Mutating a nanobody against a Streptomyces OmpA-like protein

The target was an OmpA-like peptidoglycan-associated protein from Streptomyces, or possibly one domain of it: MTHELQAEVLFSRDSARLGGSARSRIASIAREIEQRAATRVRVAGFTDDLGSSTHGDVLSKQRADAVRDVLASELRPTAITVESRGFGERHPVASNATEAGRMKNRRVEISFT

The starting binder was a 124-residue nanobody: EVQLVESGGGLVQPGGSLRLSCAASGFTIEFYAMSWVRQAPGKGLEWIGRIGMLGSLHYNPSLKSLVTISRDNSKNTLYLQMNSLRAEDTATYYCAKDARNSTRYYELKGLDYWGQGTTVTVSS

A model of the two together, with the target as the first chain:
């Protein structure tokens, strides 16, 4: 199962600080993870291709870590491993040539099995 | 500097109730999971329960009927309500901060800052 959350919904501009609505969306995903009895959760962060690759790598990891920390804080003990990783601008899902495509690329993906 | 200060302990009769407080400074409790832990005289540490960043609650099954954890983010304060207290609930009660929101918190792993504790004595 994979959830894709857009960075503009989750974070302030150029930040890894989660907003209030982001927290409620993450709480809903935590309940689903428990409901499906998942044992492994992976959180992946991504950017568009603007700015330096180094900045994208750092920001995407910080964003993935922020989401991972909220998920881990909400889950029941020891049944579930939660890992996070930043991918920077790698693995775009839309064209970086348009702002609409870049917006789709700026995201956090939460997958669980 | 991170500090946790528990209060509200004291002498209570069997069957009584107490509310413990844990005032936090040096960090914002909203951004961390928080736990209560106790230690009866001559015994080891026993995890009581935990509140997550978004308010999820998980309790030690043996204590679940006796305790309620809550938090007031505007006061940066964690609470433990205890009811129907028994002599075996006599202990020092600690609040503790999760370093990285570990999922192994019932093993007391990942609790990086602890208060000095407040003592509860249940006796007639």
């Amino acid at each position: 199962m994979t959830h894709e959350l857009q960075a503009e919904v989750l974070f302030s501009r150029d930040s890894a600080r989660l907003g209030g609505s982001a927290r409620s969306r993450i709480a809903s995903i935590a309940r689903e993870i428990e409901q499906r009895a998942a044992t492994r959760v992976r959180v992946a962060g991504f950017t568009d291709d603007l700015g330096s690759s180094t900045h994208g790598d750092v920001l995407s990891k910080q964003r993935a870590d922020a989401v991972r920390d909220v998920l881990a804080s909400e889950l029941r003990p020891t049944a579930i491993t939660v890992e996070s990783r930043g991918f920077g601008e790698r693995h775009p899902v839309a064209s970086n040539a348009t702002e609409a495509g870049r917006m789709k690329n700026r995201r956090v993906e939460i997958s669980f099995t | 500097e991170v500090q946790l200060v528990e209060s509200g302990g004291g002498l209570v009769q069997p069957g009584g109730s107490l509310r413990l407080s844990c005032a936090a400074s040096g960090f914002t409790i909203e951004f961390y999971a928080m736990s209560w832990v106790r230690q009866a005289p001559g015994k080891g540490l026993e995890w009581i329960g935990r509140i997550g960043m978004l308010g999820s609650l998980h309790y030690n099954p043996s204590l679940k009927s006796l305790v309620t954890i809550s938090r007031d983010n505007s006061k940066n304060t964690l609470y433990l309500q205890m009811n129907s207290l028994r002599a075996e609930d006599t202990a020092t009660y600690y609040c503790a901060k999760d370093a990285r929101n570990s999922t192994r918190y019932y093993e007391l792993k990942g609790l990086d800052y602890w208060g000095q504790g407040t003592t509860v004595t249940v006796s007639s």

Numbering runs sequentially along each chain, without an antibody scheme. Every structure and binding effect described here was computed rather than measured.

The site centred on the target helix carrying R68 to E74 and the loop that follows it, with R23 and A27 of another helix alongside. The nanobody's CDR2 gathered around target S73 and E74, while its CDR3 reached from target R68 and D69 across to P77 and T78. Each trial was made on the current lead, the best design up to that point.

Trial 1 was L54→N in CDR2. The leucine lay against target R23, A27, V70 and E74, and its backbone hydrogen-bonded to E74. Predicted binding went down sharply, and the starting design remained the current lead. The variant could not be placed reliably, but a polar amide probably made a poor partner for the nonpolar side chains of A27 and V70.

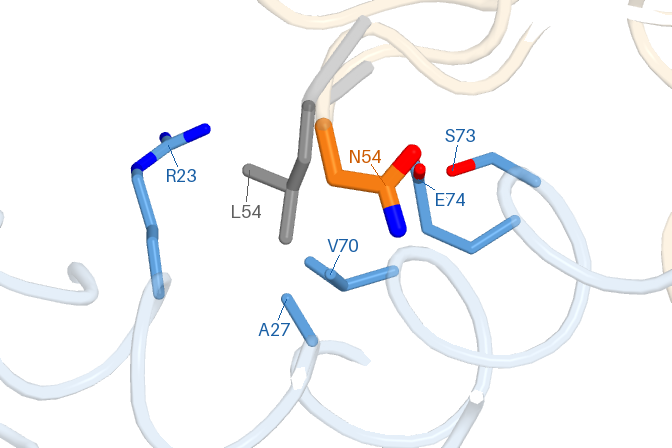
L54→N laid onto the earlier pose, with the old side chain gray, the new one orange, and target R23, A27, V70, S73 and E74 blue. Here and below, any dashes link polar atoms that lie close in one sampled model; the discussion ignores those that don't recur across predictions.

Trial 2, L54→Y, put an aromatic ring where the leucine met both target helices. I'd call it a loser for predicted binding, and the leucine stayed. No dependable pose emerged, so I can only suggest that tyrosine needed more room than the spot offered.

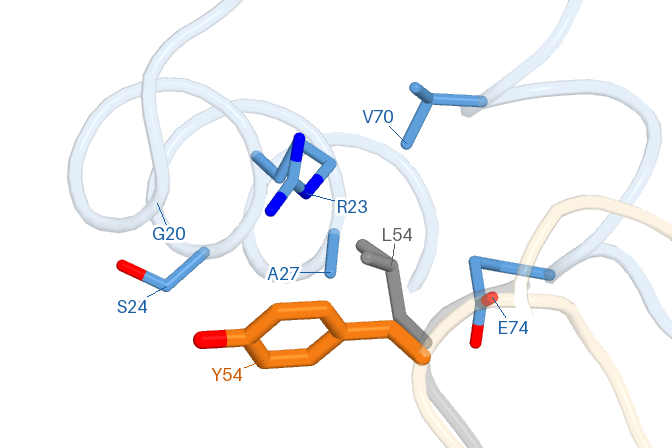
L54→Y among target G20, R23, S24, A27, V70 and E74.

Trial 3 was E30→Y in CDR1, where the glutamate only grazed target R23. Modelled binding was up against the current lead, and the mutation was carried forward. The tyrosine made no lasting contact, although binder A33 now rested against target S73. The contacts do not really explain the gain.

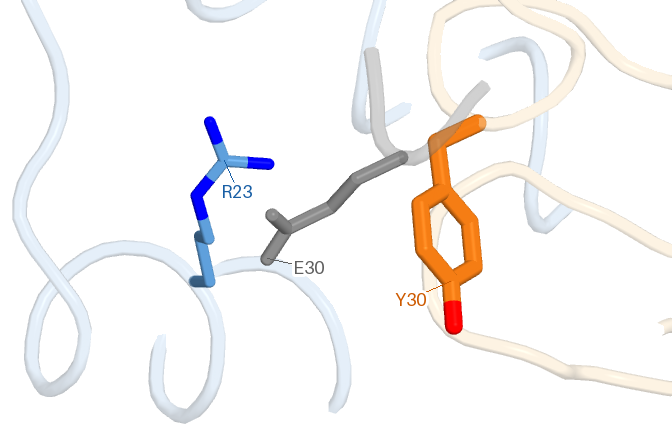
E30→Y with target R23.

Trial 4 applied L54→Y to the binder now carrying Y30, whose leucine still touched target R23, A27, V70 and E74. With this mutation, binding was predicted to fall steeply, and it was dropped. Again the pose was uncertain; the change in CDR1 had apparently done nothing to accommodate the ring.

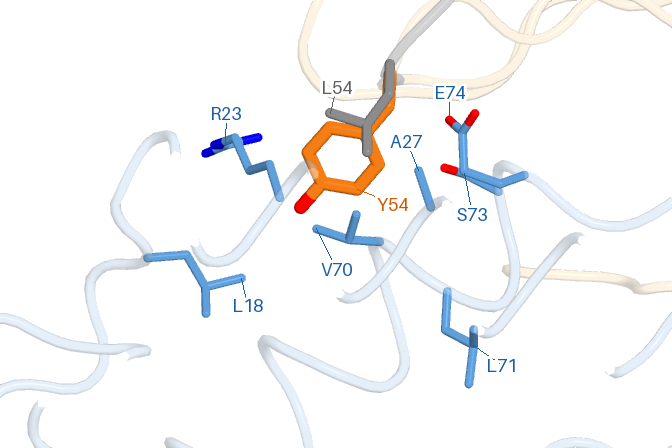
L54→Y laid onto the earlier pose, near target residues including R23, A27, V70 and E74.

Trial 5 was G55→S, at a CDR2 glycine that just brushed target E74. The expected effect on affinity was strongly detrimental, so the glycine was kept. There was no trustworthy pose to inspect. Glycine allows backbone angles that other residues find costly, and I suspect the loop needed them to present its neighbours to E74.

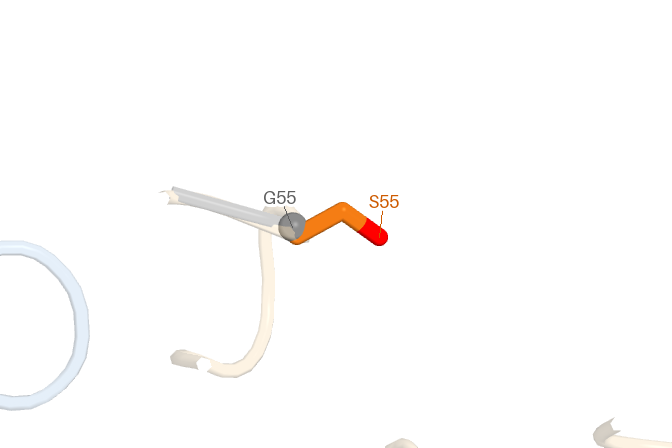
G55→S laid onto the earlier pose, with no target residue near enough to draw.

Trial 6 was S56→D. This CDR2 serine sat against target E74 and hydrogen-bonded to it through both backbone and hydroxyl. Relative to the current lead, the mutation was predicted to be very harmful to binding and was set aside. The model settled on no clear pose, plausibly because a hydrogen-bond donor had become a negative charge facing a glutamate.

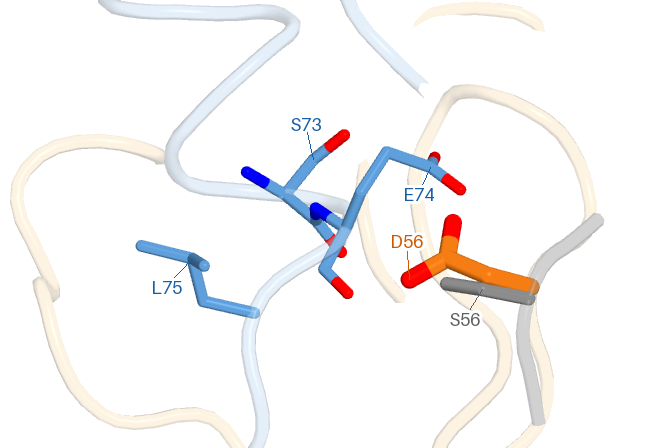
S56→D laid onto the earlier pose, beside target S73, E74 and L75.

Trial 7 was F31→D, at a CDR1 phenylalanine with no consistent target contact. Predicted binding went up, and D31 joined Y30 in the current lead. The aspartate had no regular partner in this model either. Longer-range attraction to target R23 could have helped, but the contacts gave no direct explanation.

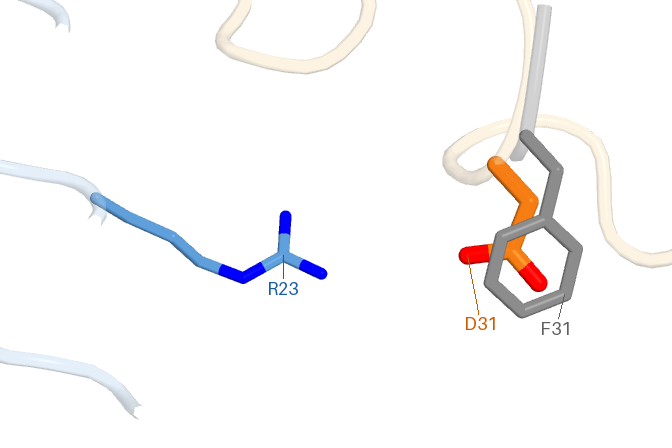
F31→D with target R23.

Trial 8, L54→H, replaced the leucine lying on target R23, A27, V70 and E74. I'd call this a heavy loser for computed binding, and it was not kept. Its placement was unresolved. Histidine is both a rigid ring and polar, so it may have combined the difficulties of tyrosine and asparagine.

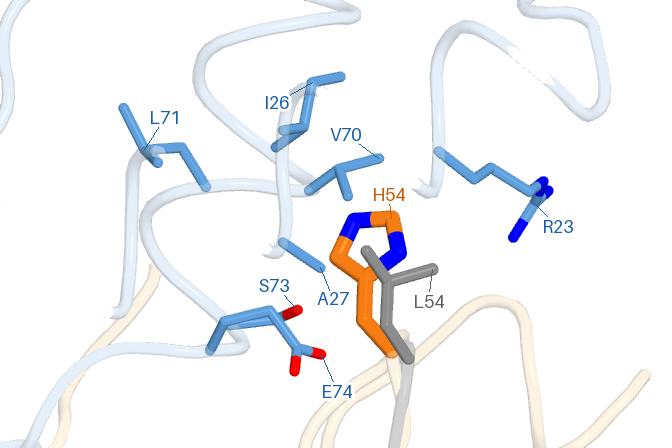
L54→H laid onto the earlier pose, near target residues including R23, I26, A27, V70 and E74.

Trial 9 was S56→K, exchanging the serine bonded to target E74 for a long, positive side chain. Modelled binding was down against the current lead, which stood. The lysine kept the backbone hydrogen bond and packing with E74, but lost the hydroxyl's bonds and formed no salt bridge. Binder Y30 gained contact with target R23, and binder L54 with target I26, while framework W47 and R50 of the binder left target P77 and binder H58 lost its bond to target E34. An opposite charge seemed no substitute for a short, well-placed donor.

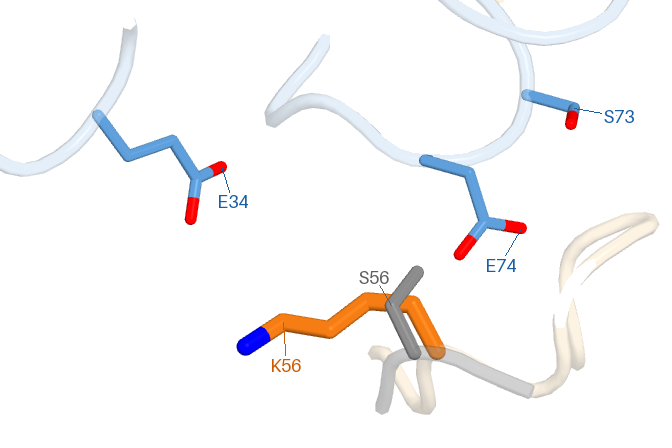
S56→K with target E34, S73 and E74.

Trial 10 was Y105→F in CDR3. The tyrosine lay against target A72 and P77 and hydrogen-bonded to the A72 backbone. With the hydroxyl removed, binding was predicted to stay about flat, and the current lead kept its tyrosine. Phenylalanine preserved the packing, and binder R50 gained a bond to the backbone of target L75. Either the ring did most of the work or the new bond offset the lost one.

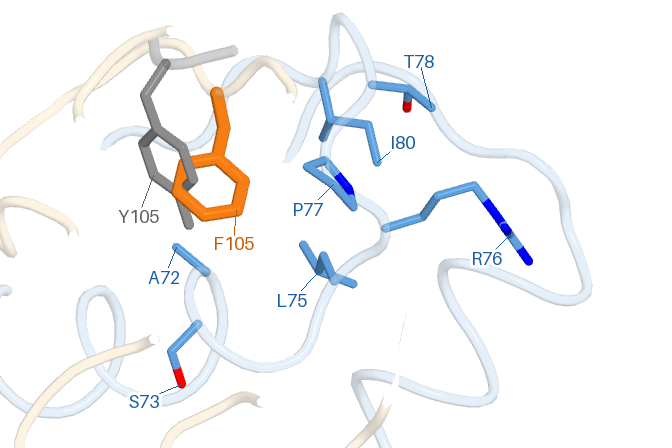
Y105→F with target residues including A72, S73, L75 and P77.

Trial 11 was N101→Y, at a CDR3 asparagine in only glancing contact with target R68. The computed effect on affinity was severely detrimental, and the asparagine stayed. The tyrosine did pack against target R68 and D69, and binder Y106 reached target P77. However, binder R50 moved from P77 to target S73, binder W47 also left P77, and binder S56 lost its bond to the target E74 backbone. Fitting the ring may have shifted the rest of the interface unfavourably.

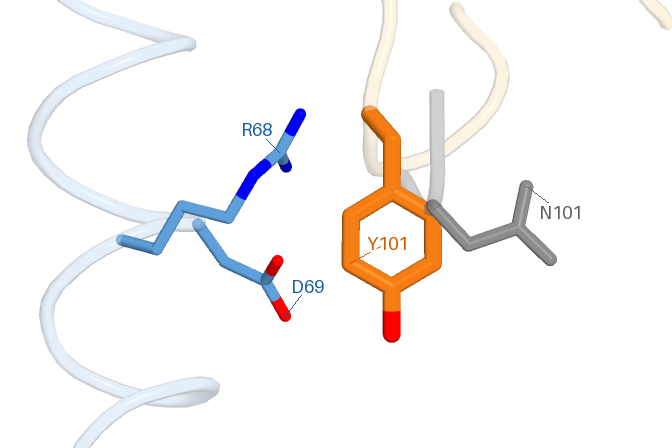
N101→Y with target R68 and D69.

Trial 12 was S56→H, at the serine whose hydroxyl held target E74. By prediction it was highly detrimental to binding relative to the current lead, and it went no further. No pose was convincing. Histidine can donate a hydrogen bond, but its ring probably could not do so from the space a serine occupied.

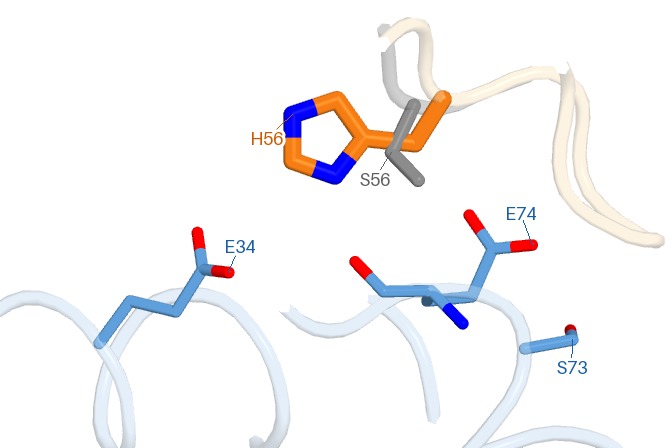
S56→H with target E34, S73 and E74.

Trial 13, S56→G, removed the side chain that touched target E74 altogether. Predicted binding went down, so the serine was retained. Glycine kept only the backbone bond to E74. Binder Y30 packed against target R23, binder D31 formed a salt bridge with it, and binder L54 reached target I26, but the contacts with target P77 and E34 that were lost with lysine went again. Since glycine adds no bulk, I infer that the serine's hydroxyl was itself useful.

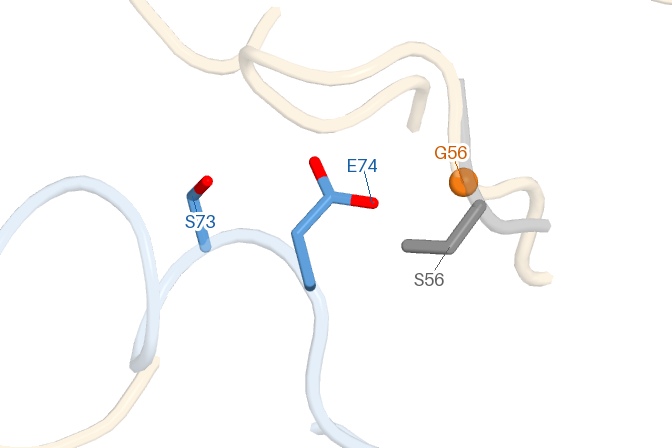
S56→G with target S73 and E74.

Trial 14 was L54→F, a wholly nonpolar ring in place of the leucine on target R23, A27, V70 and E74. I'd call it a loser by a wide margin for predicted binding, and the current lead was unchanged. This variant also lacked a reliable pose. With polarity out of the picture, size or shape became the likelier trouble with rings here.

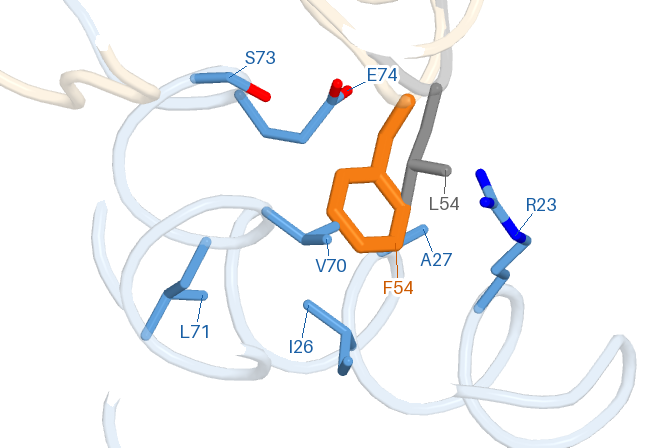
L54→F laid onto the earlier pose, near target residues including R23, A27, V70, L71 and E74.

Trial 15 was L54→A, a methyl group in place of the same leucine across the two target helices. Modelled binding was far up against the current lead, and the mutation was carried forward. Alanine gave up target A27 and V70 but still touched R23 and E74 and kept the backbone bond to E74. Binder Y30 now lay against R23 and hydrogen-bonded to it and to the backbone of target G20. Binder R50 left target P77, and binder S56 and H58 lost their bonds to the target's E74 backbone and E34, respectively. My reading is that even leucine crowded this spot, and that a small nonpolar residue let CDR1 and CDR2 seat more comfortably.

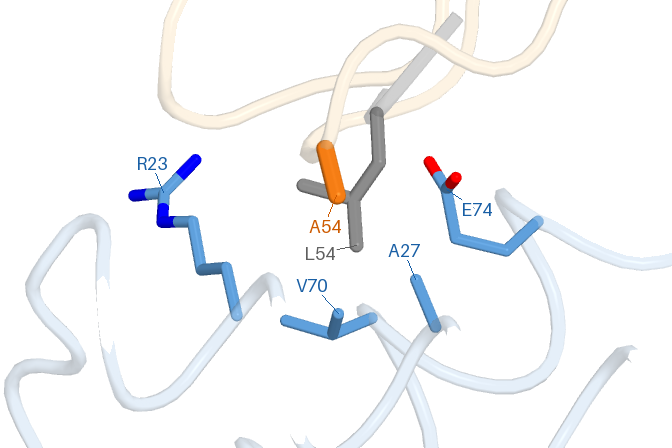
L54→A with target R23, A27, V70 and E74.

Trial 16 was S102→R, at a CDR3 serine with no persistent hold on the target. With arginine there, binding was predicted to rise, and this variant became the current lead. R102 hydrogen-bonded through its backbone to target R68 and D69. Binder T103 gained packing against R68, binder R104 bonded to the backbone of target A79, and binder H58 recovered target E34 while leaving P77. The bonds from binder Y30 to target G20 and from binder S56 to target R31 were lost. The arginine made no salt bridge, so the benefit may have come from how the loop lay.

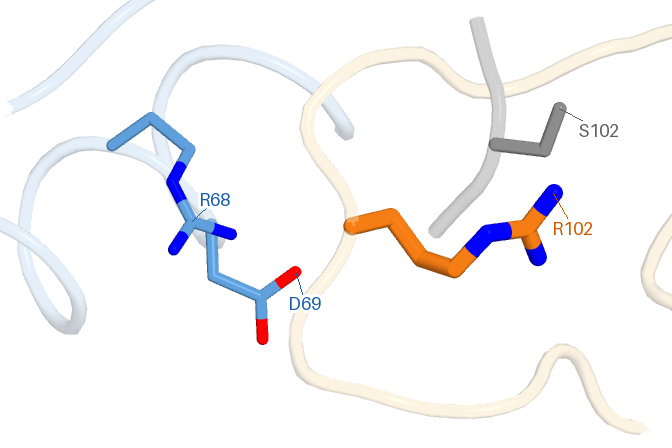
S102→R with target R68 and D69, the old binder laid onto the new pose.

Trial 17 was R104→H, at the CDR3 arginine bonded to the backbone of target A79. No appreciable effect on affinity was expected from the model, and the arginine stayed. Histidine bonded to the backbones of target P77 and A79 and packed against both, as well as T81. The added contacts may merely have balanced whatever the arginine supplied.

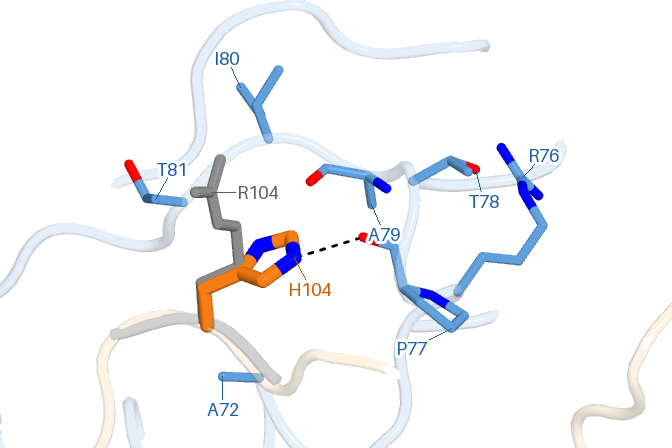
R104→H with target residues including P77, T78, A79 and T81.

The best design overall was E30→Y + F31→D + L54→A + S102→R, which had a confidently modelled interface and was predicted to bind far better than the start: EVQLVESGGGLVQPGGSLRLSCAASGFTIYDYAMSWVRQAPGKGLEWIGRIGMAGSLHYNPSLKSLVTISRDNSKNTLYLQMNSLRAEDTATYYCAKDARNRTRYYELKGLDYWGQGTTVTVSS

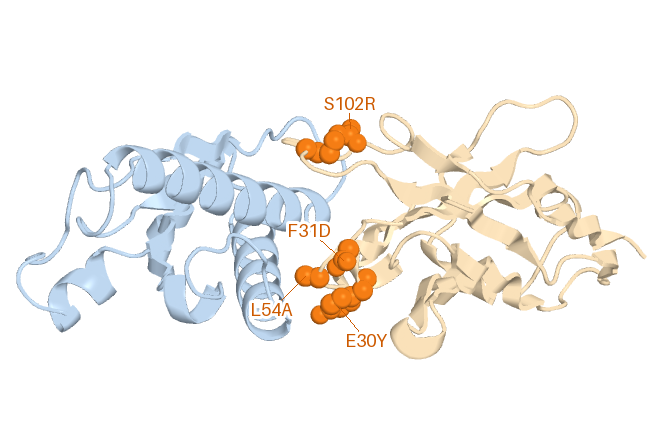
The whole final complex, with the target pale blue, the binder pale orange, and the side chains that differ from the start as orange spheres.

For this target, the predictions favour a compact CDR2 hydrogen-bonded to the helix end at S73 and E74. Binder position 54 did best as a small, nonpolar alanine, 55 as glycine, and 56 as serine with its hydroxyl on E74. Binder M53 packed against target D69, V70 and S73, and binder H58 reached target E34 and E74 to R76, though neither was varied. In CDR1, the predictions favour Y30 and D31, which in the final model met target R23 with packing and a salt bridge, respectively.

In CDR3 they favour arginine at 102, within a stretch where binder R100 paired with target D69, the backbone at 101 and 102 bonded to the same helix, and binder T103 made a main-chain bond with target V82. Position 105 accepted tyrosine or phenylalanine against target A72, and 104 accepted arginine or histidine. The changes to avoid, on these predictions, are rings or asparagine at 54, serine at 55, tyrosine at 101, and a charged, bulky or absent side chain at 56.